# Nanobody Replacements Against a Bacterial Toxin

The target is Toxin, a bacterial protein; the sequence shown may be only one domain of it.

Target sequence: MTKLLRFTPAARADLAEIWDYTARNWDMDQADRYLDALHGICLSLAAGDTVSRPVDLRPGIRKARAGSHMAYVREGADTIDVIRILHQRQDVERHL

Starting nanobody, the first parent sequence: EVQLVESGGGLVQAGGSLRLSCVASGITLGNGRLAWYRQPPGNERDWVATINRYFEKYADSVKGRFTVSRDNAKNTLYLQMNSLEPEDTATYYCWDAKHRIWGQGTLVTVSS

Modelled complex:
């Protein structure tokens, strides 16, 4: 069963920053496509089609690779809440 | 027939407000990226604002004065323009990035 996918305000801000970076360094069309790809991975998590892993010292939070980023989610019975989308080299403890 | 039609432009005094509408027919705007651009007389088309399913963004020149929004039930993109300045005088166009379609434009004239 597919869970309801939601994005927290922090995750939306992360996506805005990713969009800005990509648009500045390439163009807006590429930024749109990358965000569509990130969204698609989050949809796959909500459908149960993508493997996620627990996050050390963060009970209830899971992570999955999304392009050059990691999606951090809280999985409920009927929902997937995307909490953060951070570059894979970012310090997780500072940003979670 | 596929088209975007802007409306709501006109003559307004500096400091006034206008709300522009962009109604789509023949396509569904959806949650893809939509944008407003403007073309001042004798100049090139400049980006004004963008909206997608996650956020809105604005050019520095309009931040805090303009608000982009959409109503998917009405298949309509909006631009609320407050605290208008003479430098905002331009023809305003909506843009659907997914379908690569421009609107016809609506003229906004802001007088001193």
């Amino acid at each position: 069963m597919t869970k309801l996918l939601r994005f927290t305000p922090a995750a939306r801000a992360d996506l805005a920053e990713i969009w800005d970076y990509t648009a500045r360094n390439w163009d807006m069309d590429q930024a749109d496509r990358y965000l569509d790809a990130l969204h698609g991975i989050c949809l796959s998590l909500a459908a149960g089609d993508t493997v996620s892993r627990p996050v050390d010292l963060r009970p209830g939070i899971r992570k999955a690779r999304a392009g050059s980023h990691m999606a951090y989610v809280r999985e409920g019975a009927d929902t997937i809440d995307v909490i953060r989308i951070l570059h894979q080299r970012q310090d997780v403890e500072r940003h979670l | 027939e596929v088209q975007l039609v802007e409306s709501g432009g006109g003559l307004v005094q500096a400091g006034g407000s206008l709300r522009l509408s962009c109604v789509a027919s023949g396509i569904t705007l959806g949650n893809g990226r939509l944008a407003w651009y403007r073309q001042p007389p004798g100049n090139e088309r400049d980006w004004v604002a963008t909206i997608n399913r996650y956020f809105e963004k604005y050019a520095d020149s309009v931040k805090g004065r303009f608000t982009v929004s959409r109503d998917n039930a009405k298949n309509t993109l909006y631009l609320q323009m407050n605290s208008l300045e003479p430098e905002d005088t331009a023809t305003y166009y909506c843009w659907d990035a997914k379908h690569r379609i421009w609107g016809q434009g609506t003229l906004v004239t802001v007088s001193s």

Every structure here is a computed model, and every effect on binding is a computed estimate that no experiment has tested.

## Trial 1: R33K/Y54R/F55A

The model suggested that R33K/Y54R/F55A left affinity for the target far lower than before, so the parent sequence stayed unchanged. In the parent, the binder's Arg33, in CDR1, formed a salt bridge with the target's Asp32 and lay against Trp19 and Met28. Tyr54 and Phe55, neighbors in CDR2, covered a largely nonpolar patch that included Leu15 and Leu35. The model could not place the variant reliably, so its new contacts cannot be read. Replacing two aromatic side chains, one with a charge and one with a small methyl group, probably stripped away much of the nonpolar contact, but the three effects cannot be separated.

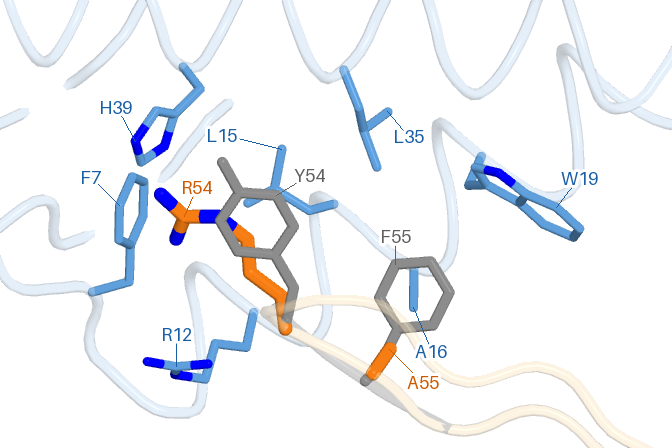
Y54R and F55A, with the variant laid onto the earlier design's pose: old side chains in gray, new ones in orange, and target residues, including Leu15, Trp19, Leu35 and His39, in blue. Throughout, dashed lines are the polar contacts of just the one model drawn; the description keeps to bonds found in a majority of the models.

## Trial 2: R33W/F55L

Once R33W/F55L was made, the binder was predicted to grip the target much more loosely than the parent sequence did, and neither replacement was kept. Arg33 had paired its positive charge with the target's Asp32, while Phe55 had rested on Leu15, Ala16, Trp19 and Leu35. Again the model gave no dependable placement to compare. One likely factor is that tryptophan, being uncharged, could not replace the salt bridge to Asp32, though F55L may have contributed as much or more.

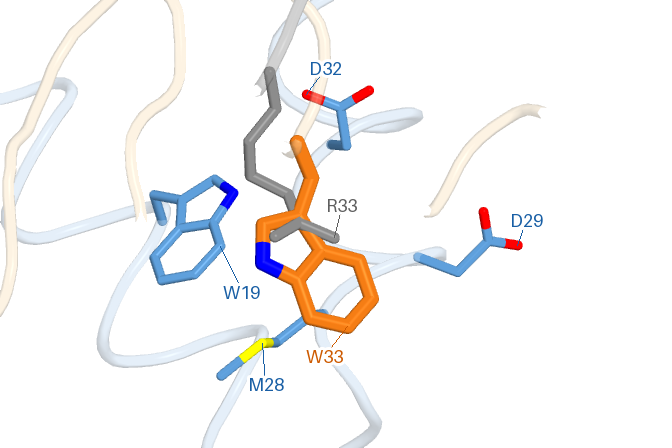
R33W beside the target's Trp19, Met28, Asp29 and Asp32.

## Trial 3: R53Y/Y54W

Predicted binding of the nanobody to the target, given R53Y/Y54W, rose plainly, and both replacements entered the parent sequence. Both sit in CDR2. Arg53 had contacted the target's His39 and formed a hydrogen bond to Arg12 through its own backbone. Tyr53 kept that backbone bond but moved its side-chain contact to Phe7. Trp54 still covered Phe7, Leu15, Leu35 and His39, and added contact with Arg12, although Tyr54's hydrogen bonds to Arg12 and His39 were gone. The larger aromatic surface of tryptophan may have outweighed those lost bonds; the trial does not show how much each replacement contributed.

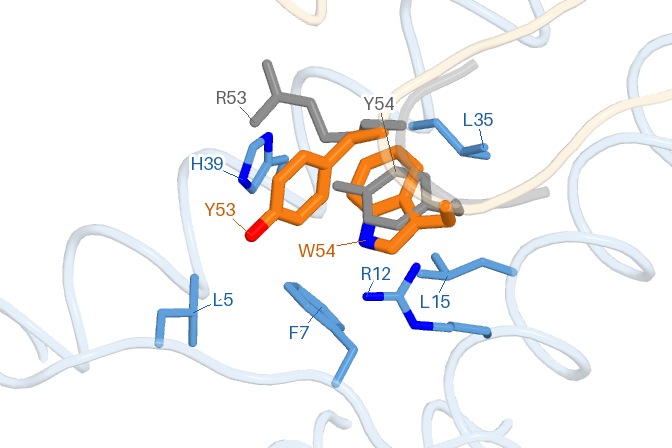
R53Y and Y54W near the target's Leu5, Phe7, Arg12, Leu15, Leu35 and His39.

## Trial 4: R33Q/W54D

For R33Q/W54D, the predicted consequence for complex formation with the target was a large loss, and the parent sequence was retained. Arg33 had held its salt bridge with the target's Asp32, and Trp54 had spread over Phe7, Arg12, Leu15, Leu35 and His39. The modelled variant had no trustworthy pose. Aspartate is small and negatively charged, so it probably could not replace tryptophan's broad nonpolar contact. R33Q also removed a positive charge, and the two effects remain tangled.

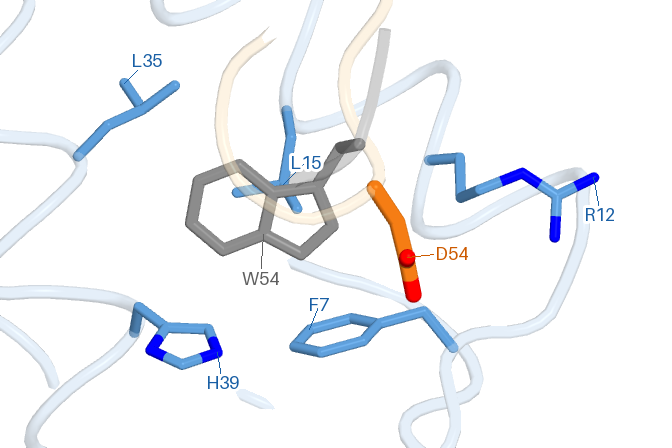
W54D beside the target's Phe7, Arg12, Leu15, Leu35 and His39.

## Trial 5: F55Y

The model suggested that F55Y left affinity for the target far lower than before, so Phe55 remained in the parent sequence. This was the only replacement, which makes the result easier to assign. Phe55 had nestled among the target's Leu15, Ala16, Trp19 and Leu35. Tyrosine keeps the aromatic ring but adds a polar hydroxyl group, which may have been poorly suited to these mostly nonpolar surroundings. The variant's pose was too uncertain to show what became of the contacts.

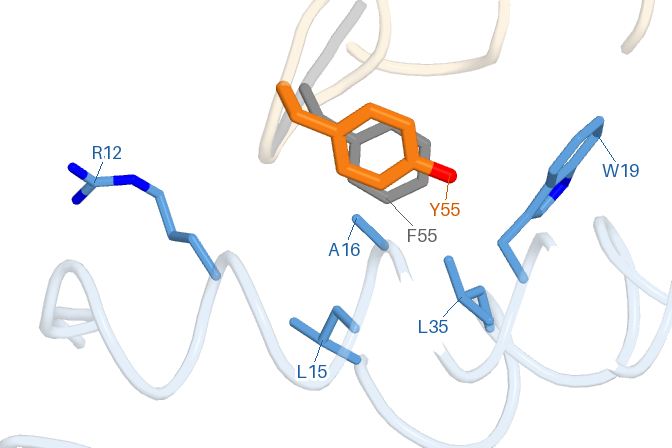
F55Y beside the target's Arg12, Leu15, Ala16, Trp19 and Leu35.

## Trial 6: F55Y/A97S/R100K

Once F55Y/A97S/R100K was made, the binder was predicted to grip the target much more loosely than the parent sequence did, and none of the three was kept. This time the pose could be read. Tyr55 still touched the target's Leu15 and Ala16 but had lost Trp19 and Leu35, and Lys57 no longer touched Ala16. In CDR3, Ser97 gained a hydrogen bond to Asp32, where Ala97 had made only slight contact. Lys100, like Arg100 before it, sat near the target's own Arg33, a positive charge facing another. The loss of nonpolar contact at position 55 fits the result of F55Y alone, although this trial does not isolate it.

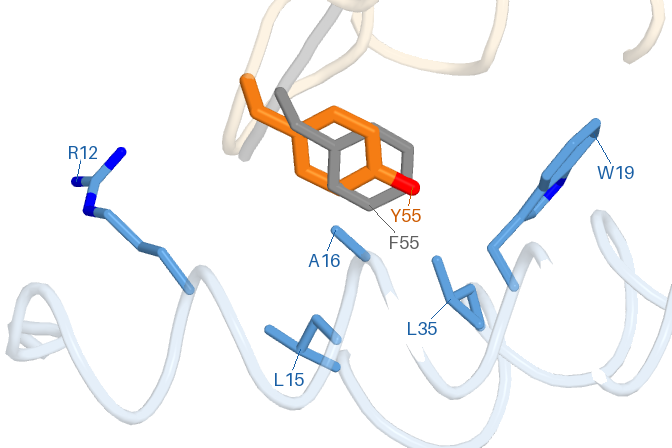
F55Y from the triple replacement, with the target's Arg12, Leu15, Ala16, Trp19 and Leu35.

## Trial 7: Y53L/F55I

Predicted binding to the target, given Y53L/F55I, dropped sharply, and the parent sequence stood. Leu53 exchanged Tyr53's contact with the target's Phe7 and its backbone hydrogen bond to Arg12 for contact with Leu35 and His39. Ile55 kept Ala16, Trp19 and Leu35 but lost Leu15. Nearby, Trp54 lost its contact with Leu35 and His39. New contacts appeared too, including a salt bridge from the binder's Arg33 to Asp29, yet they did not offset the change in the prediction. A plausible reason is that two aromatic rings had given way to smaller, non-aromatic side chains.

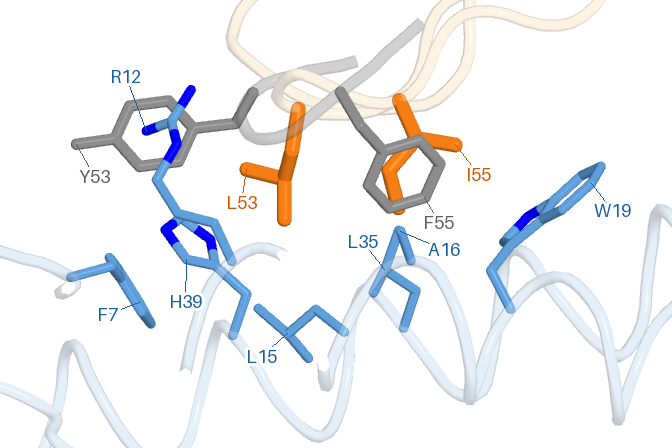
Y53L and F55I among the target's Phe7, Arg12, Leu15, Ala16, Trp19, Leu35 and His39.

## Trial 8: Y53Q/A97S/R100K

For Y53Q/A97S/R100K, the predicted consequence for complex formation with the target was a plain gain, and all three replacements joined the parent sequence. Gln53 gave up Tyr53's contact with the target's Phe7 but kept the backbone hydrogen bond to Arg12. Ser97 formed a hydrogen bond to Asp32, which alanine's side chain cannot do. Lys100 made slight contact with Asp29 and no longer sat close to the target's Arg33. The new polar bond at position 97 is a reasonable partial explanation, but the three replacements were not tested separately here.

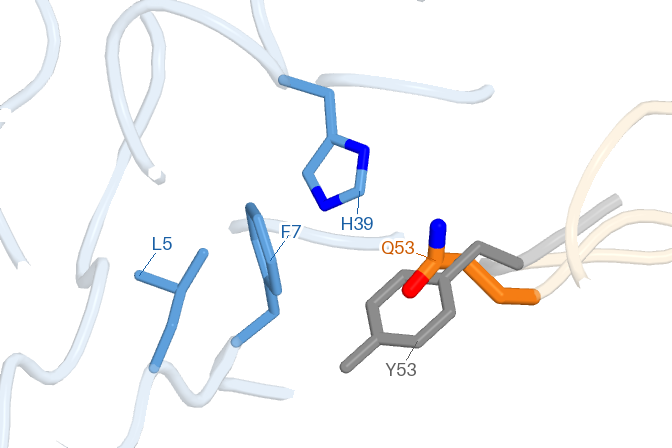
Y53Q near the target's Leu5, Phe7 and His39.

## Trial 9: T50V

The model suggested that T50V left affinity for the target lower than before, so Thr50 stayed in the parent sequence. Residue 50, in CDR2, made only slight contact with the target's Trp19 before and after. The differences lay elsewhere: Lys57 lost its contact with Trp19, Ser97 lost its hydrogen bond to Asp32, and the binder's Arg33 gained a salt bridge with Asp29. Valine is close to threonine in size but lacks its hydroxyl group. How that led to the distant changes is not clear from the contacts.

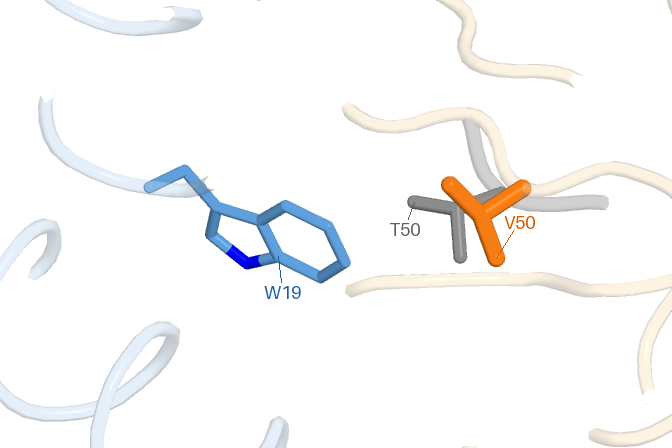
T50V beside the target's Trp19.

## Trial 10: R33N/F55V

Once R33N/F55V was made, the binder was predicted to grip the target much more loosely than the parent sequence did, and both replacements were dropped. Arg33 had combined a salt bridge to the target's Asp32 with contact to Trp19 and Met28; Phe55 had filled the space around Leu15, Ala16, Trp19 and Leu35. No reliable pose emerged for the variant. Both new side chains are smaller than those they replaced, which probably reduced the available contact, but the shares of the two cannot be told apart.

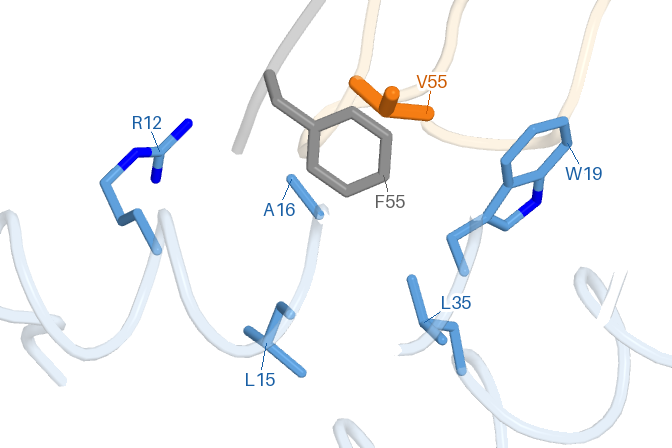
F55V with the target's Arg12, Leu15, Ala16, Trp19 and Leu35.

## Trial 11: F55L/S97G

Predicted binding to the target, given F55L/S97G, fell by a large margin, leaving the parent sequence as it was. Leu55 kept contact with the target's Ala16 and Trp19 but lost Leu15 and Leu35. Gly97, with no side chain to offer, lost the hydrogen bond to Asp32 and had no steady contact with the target. Arg33 gained a salt bridge with Asp29, and Thr50 settled against Trp19, while Lys57 lost Ala16. Leucine's lack of an aromatic ring may explain part of the thinner contact at position 55, with S97G a possible second cause.

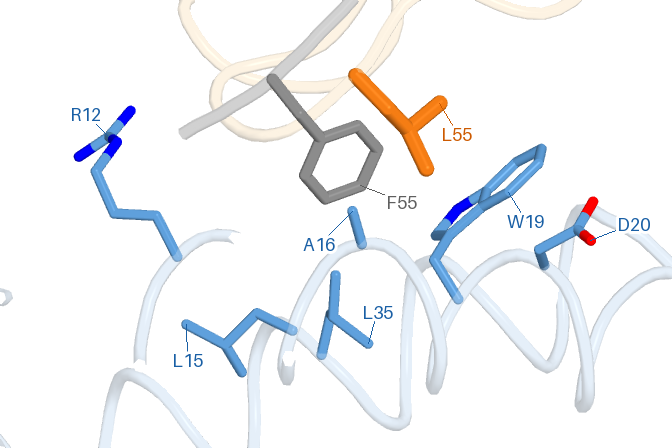
F55L near the target's Arg12, Leu15, Ala16, Trp19, Asp20 and Leu35.

## Trial 12: Q53R/K57L

For Q53R/K57L, the predicted consequence for complex formation with the target was a plain loss, and the parent sequence kept Gln53 and Lys57. Arg53 retained the backbone hydrogen bond to the target's Arg12 and added contact with His39. At the far end of CDR2, Lys57 had touched Ala16, Trp19 and Asp20 and formed a salt bridge with Asp20. Leu57 still touched Trp19 and Asp20, but leucine has no charge with which to keep that salt bridge. This is a likely contributor, though Q53R was not ruled out as another.

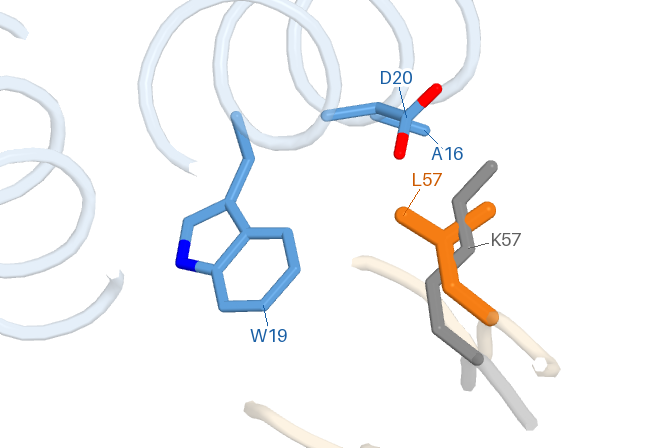
K57L beside the target's Ala16, Trp19 and Asp20.

## Trial 13: R33L/F55L

The model suggested that R33L/F55L left affinity for the target far lower than before, and the parent sequence did not change. Leu33 kept contact with the target's Asp32 but lost the salt bridge, along with Trp19 and Met28. Leu55 again touched Ala16 and Trp19 without Leu15 or Leu35. Gln53 gained a hydrogen bond to His39, and Ser97 moved its hydrogen bond from Asp32 to Asp29. Leucine's missing charge at position 33 probably mattered, but the simultaneous change at position 55 prevents a firm assignment.

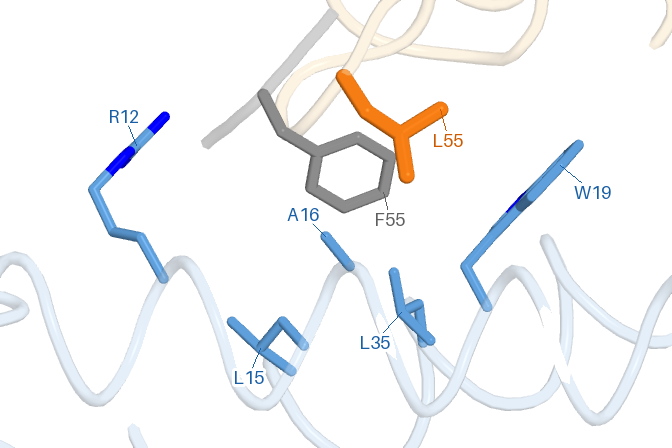
F55L from the R33L/F55L pair, with the target's Arg12, Leu15, Ala16, Trp19 and Leu35.

## Trial 14: F55R

Once F55R was made, the binder was predicted to grip the target much more loosely than the parent sequence did, so Phe55 was retained. Arg55 touched the target's Trp19 and Asp20 and formed a new salt bridge with Asp20, but it lost Leu15, Ala16 and Leu35. Ser97 also lost its hydrogen bond to Asp32. A long, charged side chain was probably a poor substitute for a nonpolar ring here, and the predicted salt bridge did not make up the difference.

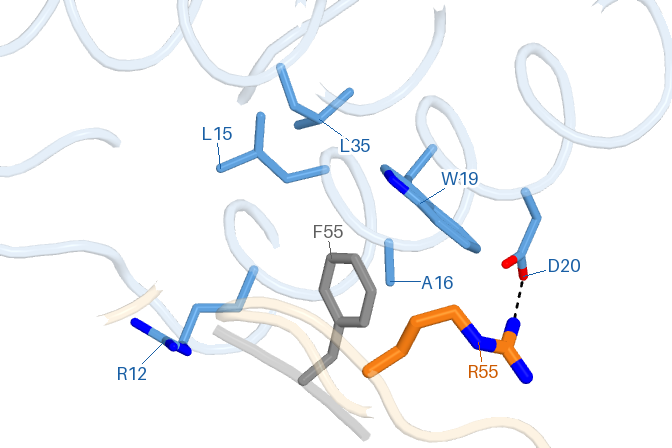
F55R near the target's Arg12, Leu15, Ala16, Trp19, Asp20 and Leu35.

## Trial 15: F55W

Predicted binding to the target, given F55W, dropped by a large margin, and the parent sequence again kept Phe55. Trp55 remained against the target's Ala16, Trp19 and Leu35 but lost Leu15. The binder's Arg33 shifted as well: it lost contact with Trp19 and Met28 while gaining a hydrogen bond to the backbone of Asp32 and a salt bridge with Asp36. Tryptophan is aromatic but larger than phenylalanine, so its extra bulk may have disturbed the surrounding fit.

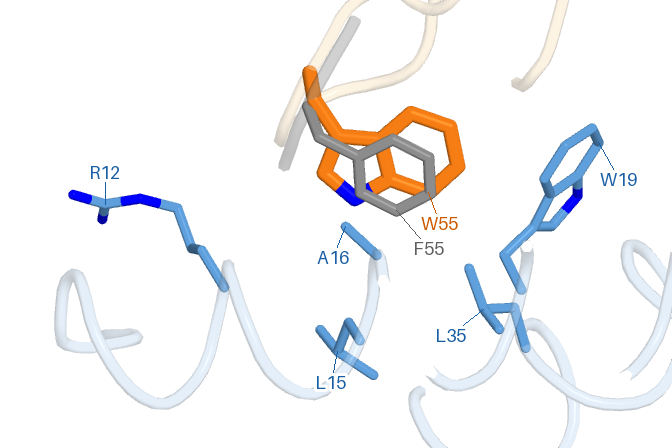
F55W beside the target's Arg12, Leu15, Ala16, Trp19 and Leu35.

## Trial 16: R33Y

For R33Y, the predicted consequence for complex formation with the target was a plain gain, and Tyr33 entered the parent sequence. Arg33's salt bridge with the target's Asp32 disappeared, as did its contact with Trp19 and Met28. In exchange, Tyr33 touched Asp32, Leu35 and Asp36 and formed hydrogen bonds to both the side chain and the backbone of Asp36. Thr50 now rested on Trp19, and Gln53 formed a hydrogen bond to His39. Tyrosine offers an aromatic ring and a polar hydroxyl group together, which plausibly suited this mixed surface.

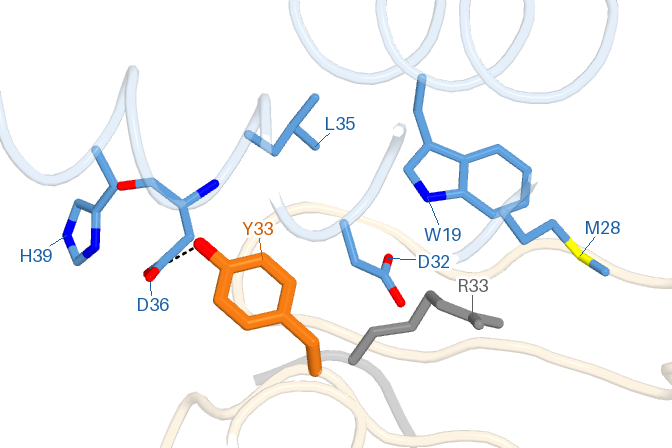
R33Y among the target's Trp19, Met28, Asp32, Leu35, Asp36 and His39.

## Trial 17: S97A

The model suggested that S97A left affinity for the target lower than before, so Ser97 remained in the parent sequence. Ser97 had touched the target's Asp32 and formed a hydrogen bond to it; Ala97 made only slight contact. Two interactions with Asp36 also vanished, the hydrogen bond from Tyr33 to its side chain and the salt bridge from Lys98. The simplest inference is that alanine lacks the hydroxyl group needed for the bond to Asp32.

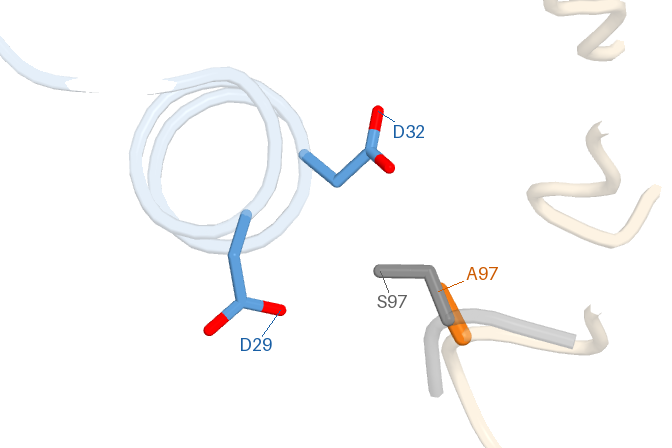
S97A beside the target's Asp29 and Asp32.

## The Final Sequence

The overall best was the parent sequence left standing after S97A, carrying R33Y, R53Q, Y54W, A97S and R100K relative to the start. Its predicted binding was far better than that of the starting nanobody.

Final nanobody: EVQLVESGGGLVQAGGSLRLSCVASGITLGNGYLAWYRQPPGNERDWVATINQWFEKYADSVKGRFTVSRDNAKNTLYLQMNSLEPEDTATYYCWDSKHKIWGQGTLVTVSS

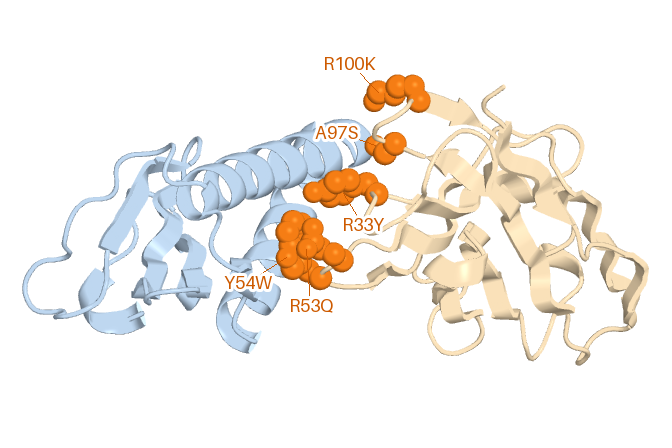
The whole final complex, with the target in pale blue, the binder in pale orange, and the side chains that differ from the start shown as orange spheres.

## What This Target Wants from a Binder

The predictions favor a nonpolar aromatic center flanked by polar and charged contacts. Position 55 gave the most consistent lesson. Phenylalanine met the target's Leu15, Ala16, Trp19 and Leu35, and every replacement tried there came with a large predicted loss. Tyrosine, arginine and tryptophan did so on their own; alanine, leucine, isoleucine and valine did so only alongside other changes. The model therefore favors keeping Phe55 and avoiding added polarity, charge or bulk, with smaller side chains also doubtful.

At position 54, a broad aromatic side chain is favored over arginine or aspartate, although none of these was tested alone. Position 33 favored tyrosine, whose benefit was isolated; lysine, tryptophan, glutamine, asparagine and leucine all appeared in losing combinations. Position 97 favored a small side chain able to form a hydrogen bond with the target's Asp32, and the return from serine to alanine supports this directly.

Around the edge, Lys57 is worth keeping for its salt bridge with Asp20, though its removal was tested only together with Q53R. Thr50 is favored over valine for reasons the contacts leave unclear. Glutamine suits position 53 in the final model, where it bonds to His39, but its own contribution was never isolated, nor was that of lysine at position 100. Lys98, which pairs with Asp36 in the final model, was never varied. More broadly, the predictions warn against giving up nonpolar contact at the center for a new salt bridge.